Designing a minibinder for a bacterial M15 family metallopeptidase

The target is a bacterial metallopeptidase of the M15 family, and the sequence shown may be a single domain of it.

Target sequence: MPPAQKVAREFMRAAAGFRNTVKIISGSRTYAEQDALYAIGRTIQTNKSPVTKAKGGQSNHNFGLAWDVGIFEAAGRYMDGSKKGDEKAYADLAGLVKPVVANLEWGGDWTSFVDPPHYQLATGSKATAQVRALFESGQPMF

Starting design, a minibinder of 73 residues: MNFFEKNLKRVLKQLSPIGSKILLKHMEMYSKGEELEKVVASLKKALKKNLDKKEQKKVFKIFMDGVHYMLNR

This is the structural model for those sequences.
């Protein structure tokens, strides 16, 4: 089992008691899928803003290390940060799962630009190129 | 206002009107595909010309945090 899939399952077990519905809304992406995201707002759908700067092979999603979660209200609304309480829900979820899921990095802990849906395995100080090389070799990622 | 819009509001609130314009211009340059080295060179020139040293450092840090954010999505 890929290490991030194991951690994501542990994450979901820890999140099961959370007061709102939690779903993984984005998981692993192929290099081709990442290139397609990169193209949005650049060569396709040019009326939209770009959504990522990572090309294929430049995102932890490509290496099976990252996933995004969605938190949903009982009525089904995706909590996207637009209402009061949405940020708190993602912070409360992170507080619930971080103590019990090892090696977790949360995008809500980033500086200036936070990404509360985003989680990943902590890669330590490894550069993206080092992580990519491990992934492509088939060697254990950690 | 979604998470991205909240991020943007938060960072722009820290800056002068001129600092905000410089940040937004260079983030747009980078997001549209310009090479980071080229964008950073342009950014440093604009910062030095228009802002005191304290705000130059602040805008540059916020820009680099935005680069990190965009690369990790």
């Amino acid at each position: 089992m890929p290490p991030a899939q194991k951690v994501a399952r542990e994450f979901m077990r820890a999140a099961a008691g959370f007061r709102n519905t939690v779903k993984i809304i984005s998981g692993s992406r192929t290099y081709a899928e990442q290139d397609a995201l990169y193209a949005i707002g650049r060569t396709i759908q040019t009326n939209k803003s770009p959504v990522t700067k990572a090309k294929g092979g430049q995102s932890n999603h490509n290496f099976g290390l990252a996933w995004d979660v969605g938190i949903f209200e009982a009525a089904g609304r995706y909590m996207d940060g637009s209402k009061k309480g949405d940020e708190k829900a993602y912070a409360d979820l992170a507080g619930l799962v971080k103590p019990v899921v090892a090696n977790l990095e949360w995008g809500g802990d980033w500086t200036s630009f936070v990404d509360p849906p985003h989680y990943q395995l902590a890669t330590g100080s490894k550069a993206t190129a080092q992580v990519r090389a491990l992934f492509e070799s088939g060697q254990p990622m950690f | 206002m979604n998470f991205f819009e909240k991020n943007l509001k938060r960072v722009l609130k820290q800056l002068s009107p001129i600092g905000s314009k410089i940040l937004l211009k260079h983030m747009e340059m980078y997001s549209k595909g310009e090479e980071l080295e080229k964008v950073v060179a342009s950014l440093k020139k604009a910062l030095k010309k228009n802002l005191d040293k304290k705000e130059q450092k602040k805008v540059f840090k916020i820009f680099m945090d935005g680069v990190h954010y965009m690369l990790n999505r």

The site consists mostly of loops. At the start, the binder's first helix lies against target D80, G81, E87 and Y90, its second and fourth helices meet target K53, and all three helices touch the target loop running from W110 to P117. All structures and binding outcomes here are predicted by computer, not measured in a laboratory.

1. Problem: How does the starting design fare with K6D in helix 1 and L71Y in helix 4? Solution: It ranks about the same, so neither change is kept. Binder D6 gives up the lysine's hydrogen bond to the target G81 backbone and puts a negative charge near target E87. Binder Y71 only grazes target Q58, whereas the leucine rested on target K53. New contacts from binder M1 to target D80, Y90 and P117 may offset these losses.

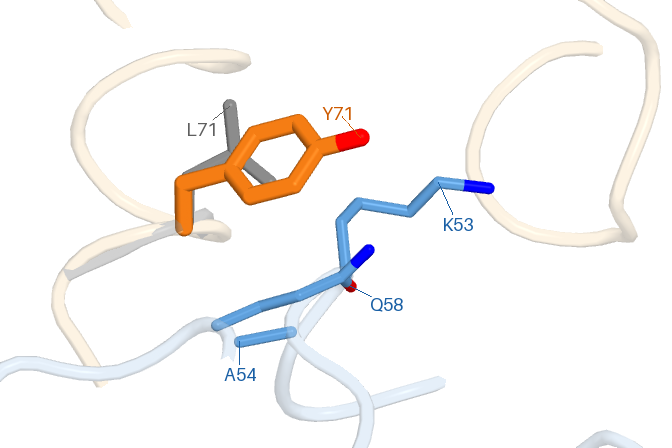
L71Y beside target K53, A54 and Q58, with the old side chain gray, the new one orange and target residues blue. The close-ups each come from a single predicted structure, whose polar contacts are dashed; the discussion ignores those that don't recur across predictions.

2. Problem: What happens with F3Y and N7V in helix 1, plus S31Y in helix 2? Solution: The mutant ranks lower and is dropped. It has no reliable modelled position, so its contacts are unknown. Binder F3 had nestled among target residues including Y90, P116 and P117, and binder N7 had hydrogen-bonded to the target V114 backbone, which a valine side chain cannot do. No single change can be blamed.

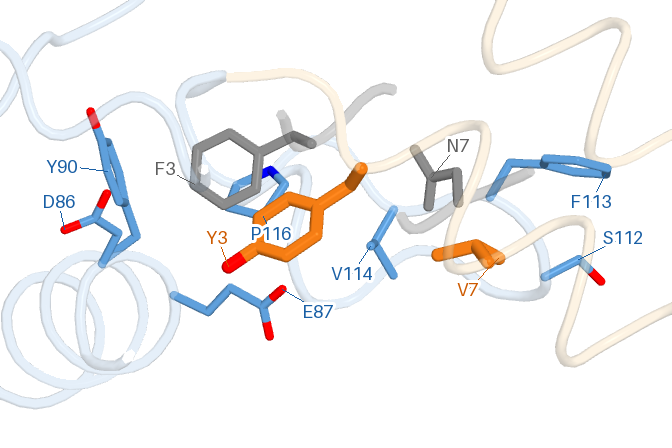
F3Y and N7V, with target E87, Y90, F113, V114 and P116.

3. Problem: What does S31M do in helix 2? Solution: It is expected to help, and this mutant becomes the running best. Binder position 31 keeps its backbone hydrogen bond to target R42, while the longer, nonpolar side chain reaches target P50. Binder M70 also settles against target V51 and T52. Fuller packing on this loop probably explains the gain.

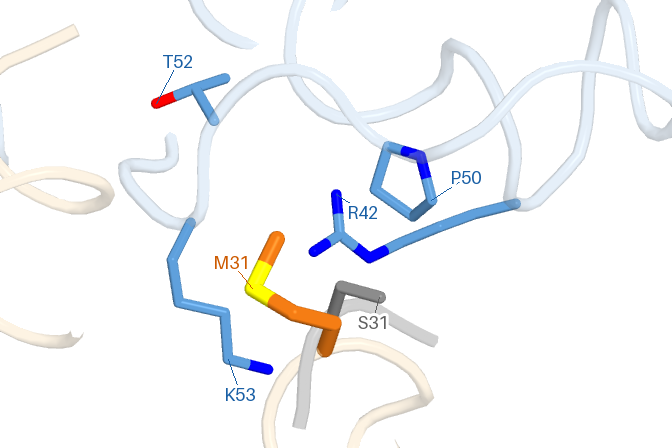
S31M near target R42, P50, T52 and K53.

4. Problem: How does K6A in helix 1 compare with the running best? Solution: The two rank about level, and the lysine stays. Alanine cannot make the side-chain hydrogen bond to the target G81 backbone and hardly reaches target E87, which suggests that those contacts contribute little.

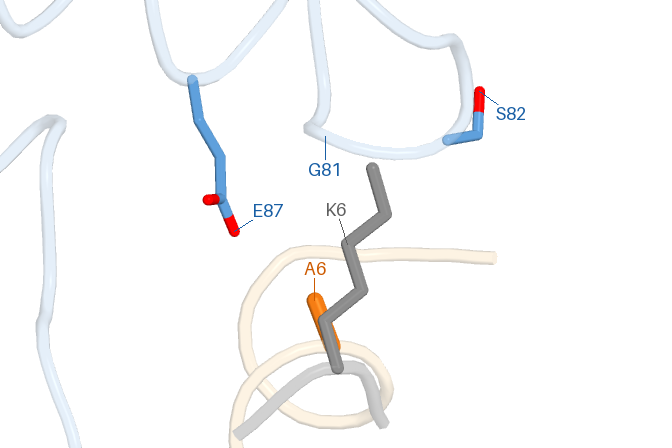
K6A beside target G81, S82 and E87.

5. Problem: What follows from N2P and N7S, both in helix 1? Solution: The mutant is predicted to bind more tightly, and both changes carry forward. Binder P2 lies against target D80, G81 and S82, where asparagine merely brushed D80. Binder S7 keeps the contact with target F113 and the hydrogen bond to the target V114 backbone. Its smaller size may let the helix sit closer, since binder L8 now meets target F113 and binder R10 regains a salt bridge to target E87. The two changes' shares are not separated.

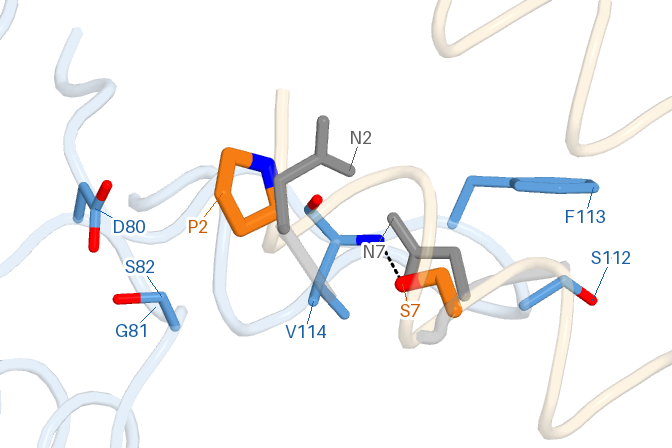
N7S and N2P, with target D80, G81, S82, S112, F113 and V114.

6. Problem: What is the effect of I62V in helix 4? Solution: Predicted binding is essentially unchanged, and isoleucine is retained. Valine is one carbon smaller but still touches target F113, so either branched, nonpolar side chain seems to serve.

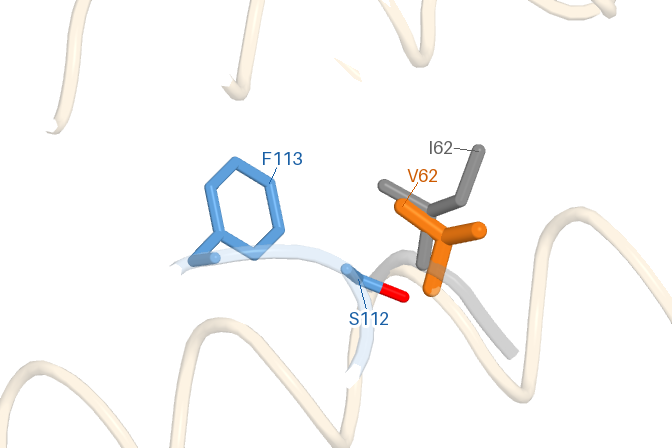
I62V beside target S112 and F113.

7. Problem: How does P2D, at the start of helix 1, fare? Solution: It ranks about the same and is not adopted. Aspartate only skims target D80, giving up the proline's packing along target D80 to S82. That packing seems dispensable, hinting that N7S mattered more in mutant 5.

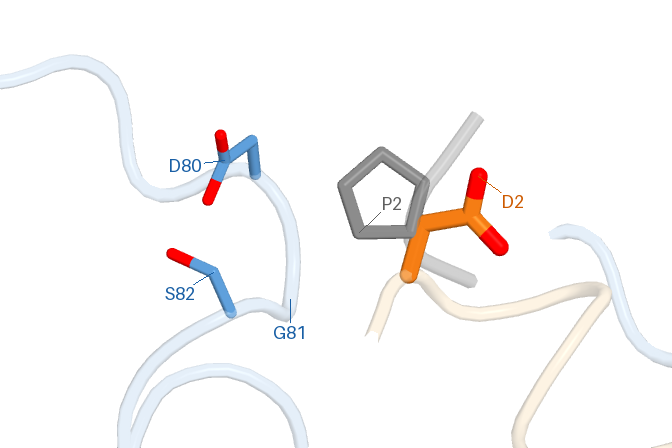
P2D near target D80, G81 and S82.

8. Problem: What does N72S do at the end of helix 4? Solution: The mutant ranks higher and takes over as the running best. Serine touches target W110, as asparagine did. Elsewhere, binder R73 gains a backbone hydrogen bond to target Q34 and contact with target T52, and binder K61 hydrogen-bonds to target T111, although binder H68 leaves target W110. The smaller residue may let the helix end seat better.

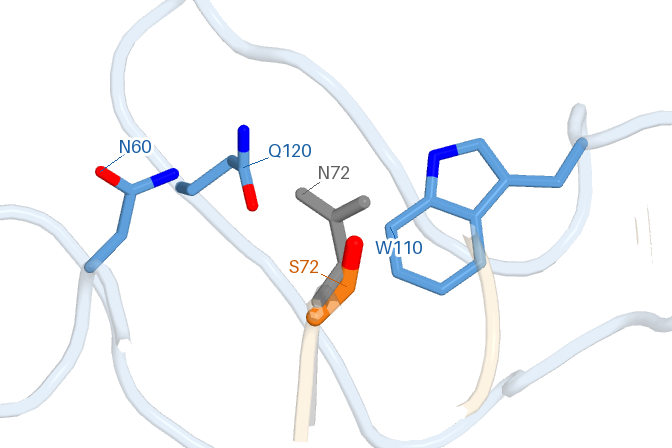
N72S with target N60, W110 and Q120.

9. Problem: What comes of F3M in helix 1? Solution: It is expected to hurt greatly, so phenylalanine stays. The ring spans target D80, G81, E87, Y90, P116 and P117, while methionine reaches only target E87, V114 and P116. Binder P2 also loses its hold on target D80 to S82. A flexible chain apparently cannot fill this space as a broad, flat ring does.

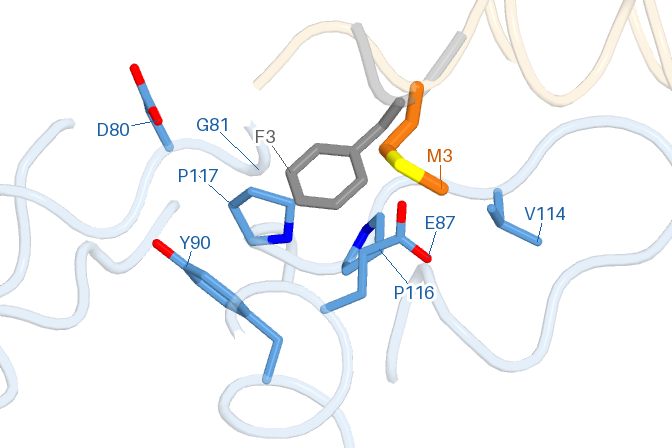
F3M among target D80, G81, E87, Y90, V114, P116 and P117.

10. Problem: Where does L71Q in helix 4 rank? Solution: It comes out about even, leaving the running best as it is. Glutamine trades the leucine's packing against target K53 for glancing contact with target K53, A54 and Q58, and binder H68 returns to target W110. A nonpolar side chain seems unnecessary here.

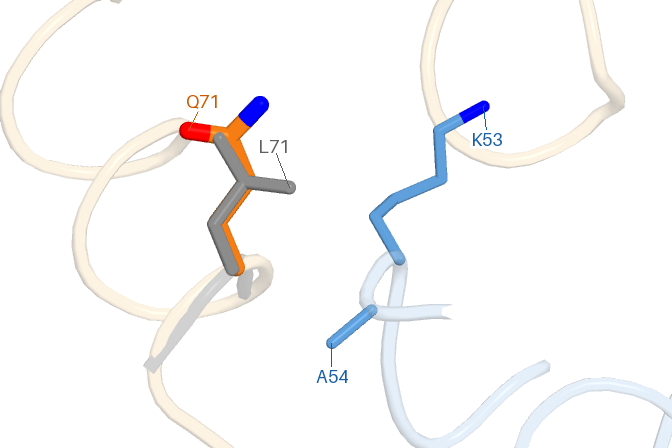
L71Q beside target K53 and A54.

11. Problem: What happens when M27E in helix 2 is paired with L71G in helix 4? Solution: The mutant is predicted to bind far more weakly and is discarded. Binder position 27 leaves target F113 for a salt bridge with target K53, and binder G71 makes backbone hydrogen bonds to target S59 and N60. The whole binder shifts, and its Y30 loses target K53. Lost nonpolar cover on target F113 or glycine's tendency to loosen helices could be responsible.

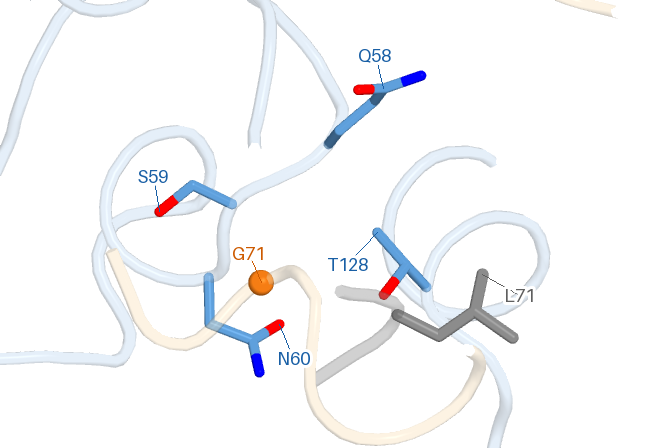
L71G near target Q58, S59, N60 and T128, with the old binder laid onto the new pose.

12. Problem: How does I62V fare now that the binder carries S72? Solution: Again the ranking hardly moves, and isoleucine remains. Valine preserves the contact with target F113, and although binder V11 slips off that ring, the loss appears to cost little.

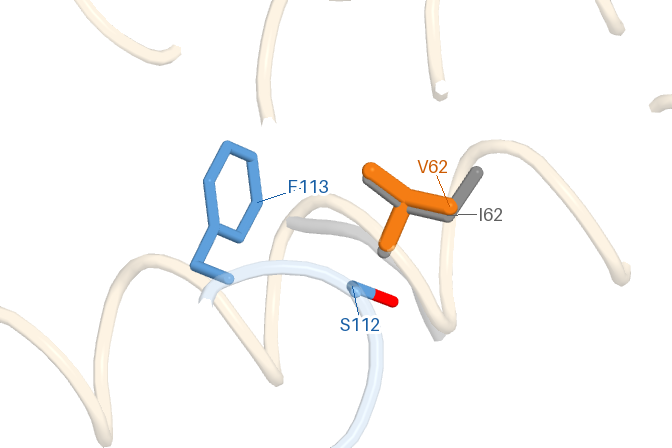
I62V with target S112 and F113.

13. Problem: What does F3I do in helix 1? Solution: This mutant ranks far lower and is set aside. Isoleucine touches target V114, P116 and P117 but misses target D80, G81, E87 and Y90. Binder M1 moves onto some of the vacated surface, while binder P2 loses its packing. As with methionine, nonpolar character alone seems no substitute for the ring's shape.

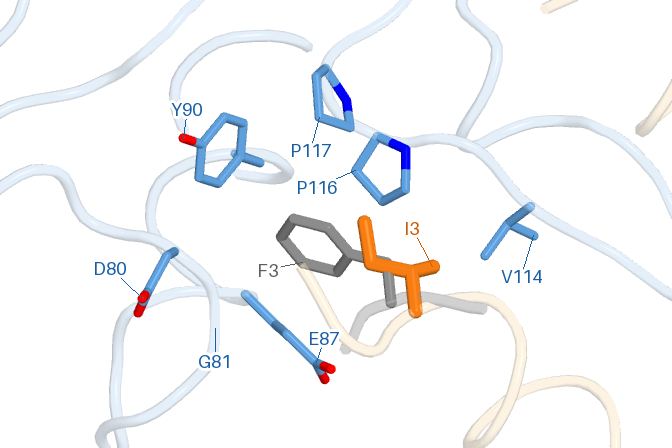
F3I among target D80, G81, E87, Y90, V114, P116 and P117.

14. Problem: What results from E34D in a binder loop together with Y69F in helix 4? Solution: No real difference in binding is predicted, and neither is kept. Either acid at binder position 34 scarcely reaches target K53. Binder F69 meets target W110, F113, V114 and D115 just as tyrosine did, so the hydroxyl looks unimportant.

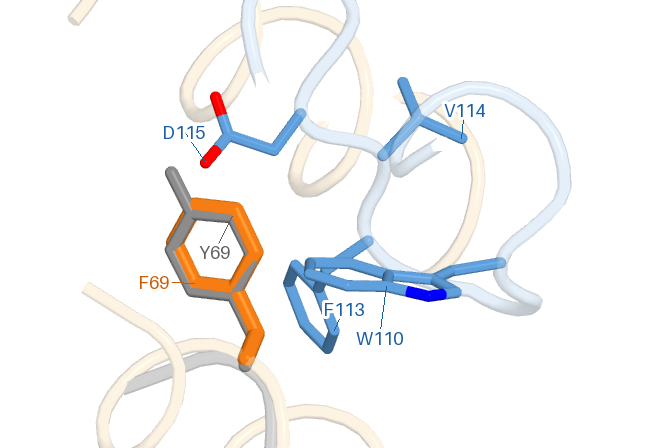
Y69F with target W110, F113, V114 and D115.

15. Problem: How does the running best respond to S7L in helix 1? Solution: Much weaker binding is predicted, and serine is retained. The mutant cannot be placed on the target with confidence, so any explanation is tentative. Leucine cannot replace the serine's hydrogen bond to the target V114 backbone, and its bulk may crowd target F113.

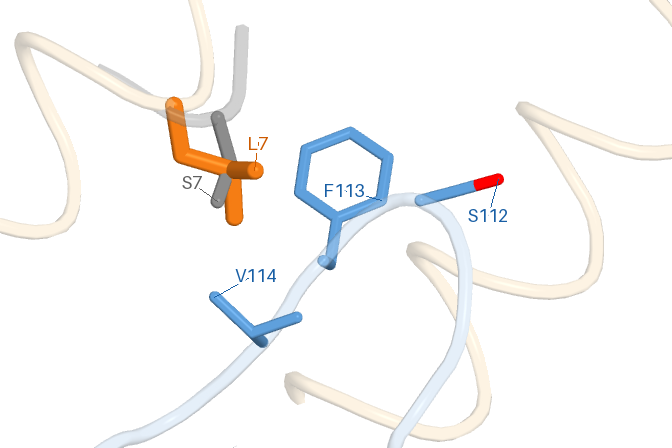
S7L beside target S112, F113 and V114.

16. Problem: What if P2L and S7L in helix 1 come with the loop change E34D? Solution: The combination ranks far lower and goes no further. Binder L7 touches target F113 and V114 without the hydrogen bond, binder L2 holds only target S82, and binder D34 stays at the fringe of target K53. Binder V11 and M27 both come off target F113. Given mutant 15, S7L is the likeliest cause.

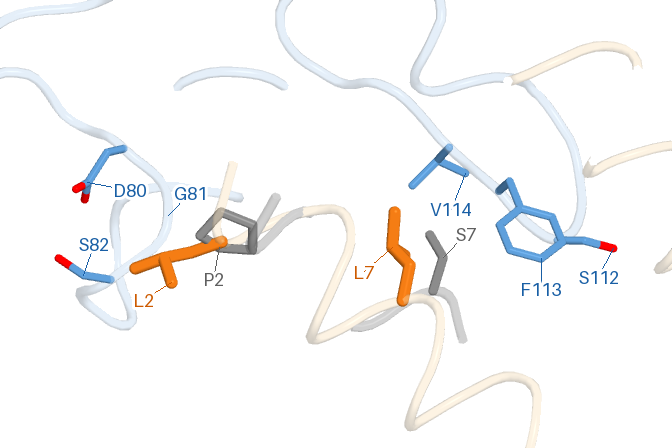
P2L and S7L, with target D80, G81, S82, S112, F113 and V114.

17. Problem: What is the effect of I62W in helix 4? Solution: It is expected to hurt badly and is rejected. Tryptophan hydrogen-bonds to target S112 but loses the isoleucine's contact with target F113. Binder V11 also leaves that ring, and binder M70 stops packing against target V51 and T52. The large indole probably props the interface apart.

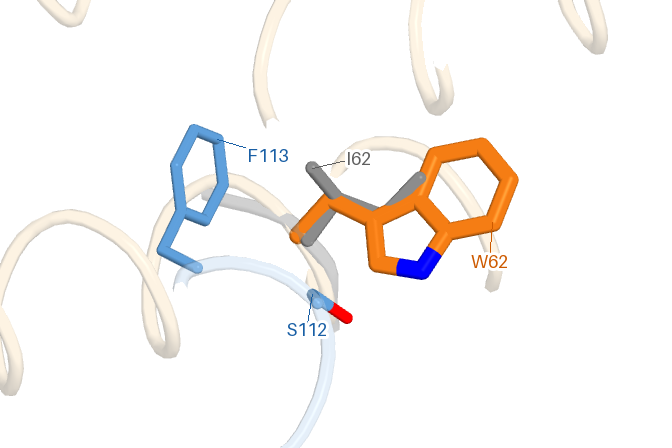
I62W near target S112 and F113.

18. Problem: How does Y30S in helix 2 fare alongside G66F and Y69F in helix 4? Solution: Tighter binding is predicted, and all three enter the running best. Binder S30 keeps the backbone hydrogen bond to target K53 and replaces ring packing with another hydrogen bond, while binder V67 gains contact with that lysine. Binder F66 rests on target F113, which glycine hardly reached, and binder F69 keeps the tyrosine's contacts. Mutant 14 suggests that Y69F adds little, pointing to G66F, Y30S or both.

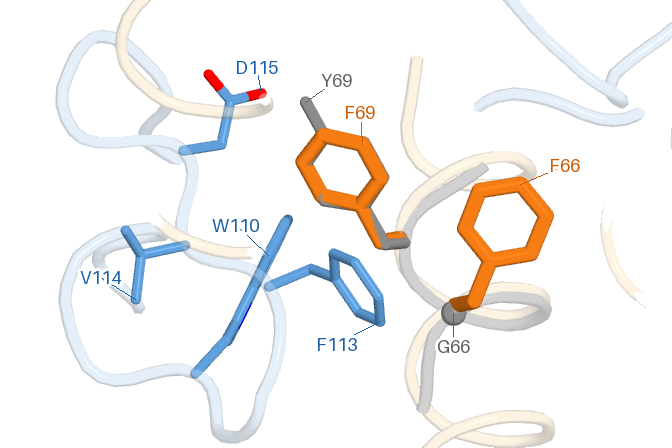
Y69F and G66F, with target W110, F113, V114 and D115.

19. Problem: What do S7N in helix 1 and I62L in helix 4 do together? Solution: The mutant ranks far lower, and the running best stands. Binder N7 still touches target F113 and hydrogen-bonds to the backbones of target S112 and V114. However, binder L62 only grazes target S112 and F113, where isoleucine sat snugly, and binder V11 loses target S112. The added bond apparently fails to repay the looser packing, though either change could be at fault.

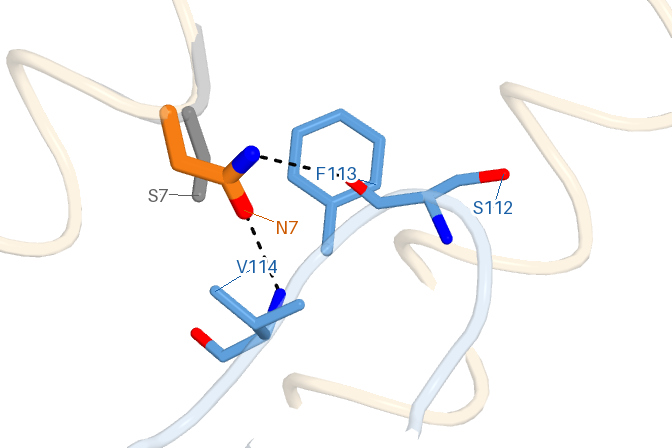
S7N beside target S112, F113 and V114.

The best design overall is mutant 18, which carries N2P, N7S, Y30S, S31M, G66F, Y69F and N72S. It ranks far higher than the start, and its interface is predicted with confidence.

Final sequence: MPFFEKSLKRVLKQLSPIGSKILLKHMEMSMKGEELEKVVASLKKALKKNLDKKEQKKVFKIFMDFVHFMLSR

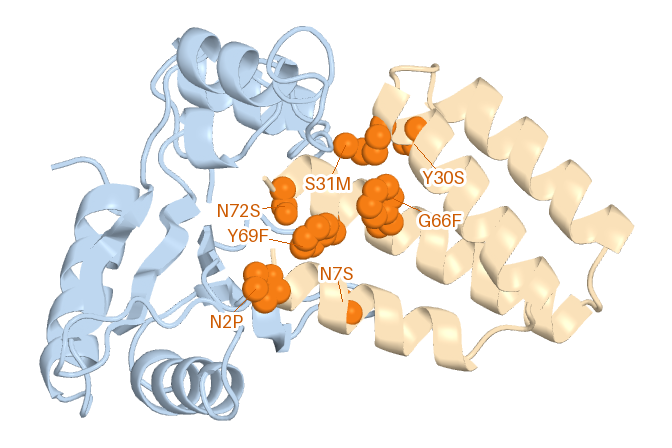
The whole final complex, with the target pale blue, the binder pale orange and side chains that differ from the start as orange spheres.

The predictions favor a binder that surrounds target F113 with nonpolar side chains, here binder F4, L8, V11, M27, I62, F66 and F69. Binder position 3 does best with phenylalanine, reaching across to target Y90, and position 7 with a small serine that hydrogen-bonds to the target V114 backbone. Binder position 62 suits isoleucine or valine, and position 69 accepts phenylalanine or tyrosine. Around this core, the predictions favor methionine at binder position 31 against target P50 and serine at position 72 beside target W110, while binder R10 and D65 supply polar links to target E87, T111 and S112. Binder positions 2, 6 and 71 are more forgiving.

The changes to avoid, by these predictions, are methionine or isoleucine at binder position 3, leucine at 7 and tryptophan at 62, along with the pairs M27E with L71G and S7N with I62L. Where a mutant gains a hydrogen bond or salt bridge but gives up packing on target F113, its predicted binding is far weaker.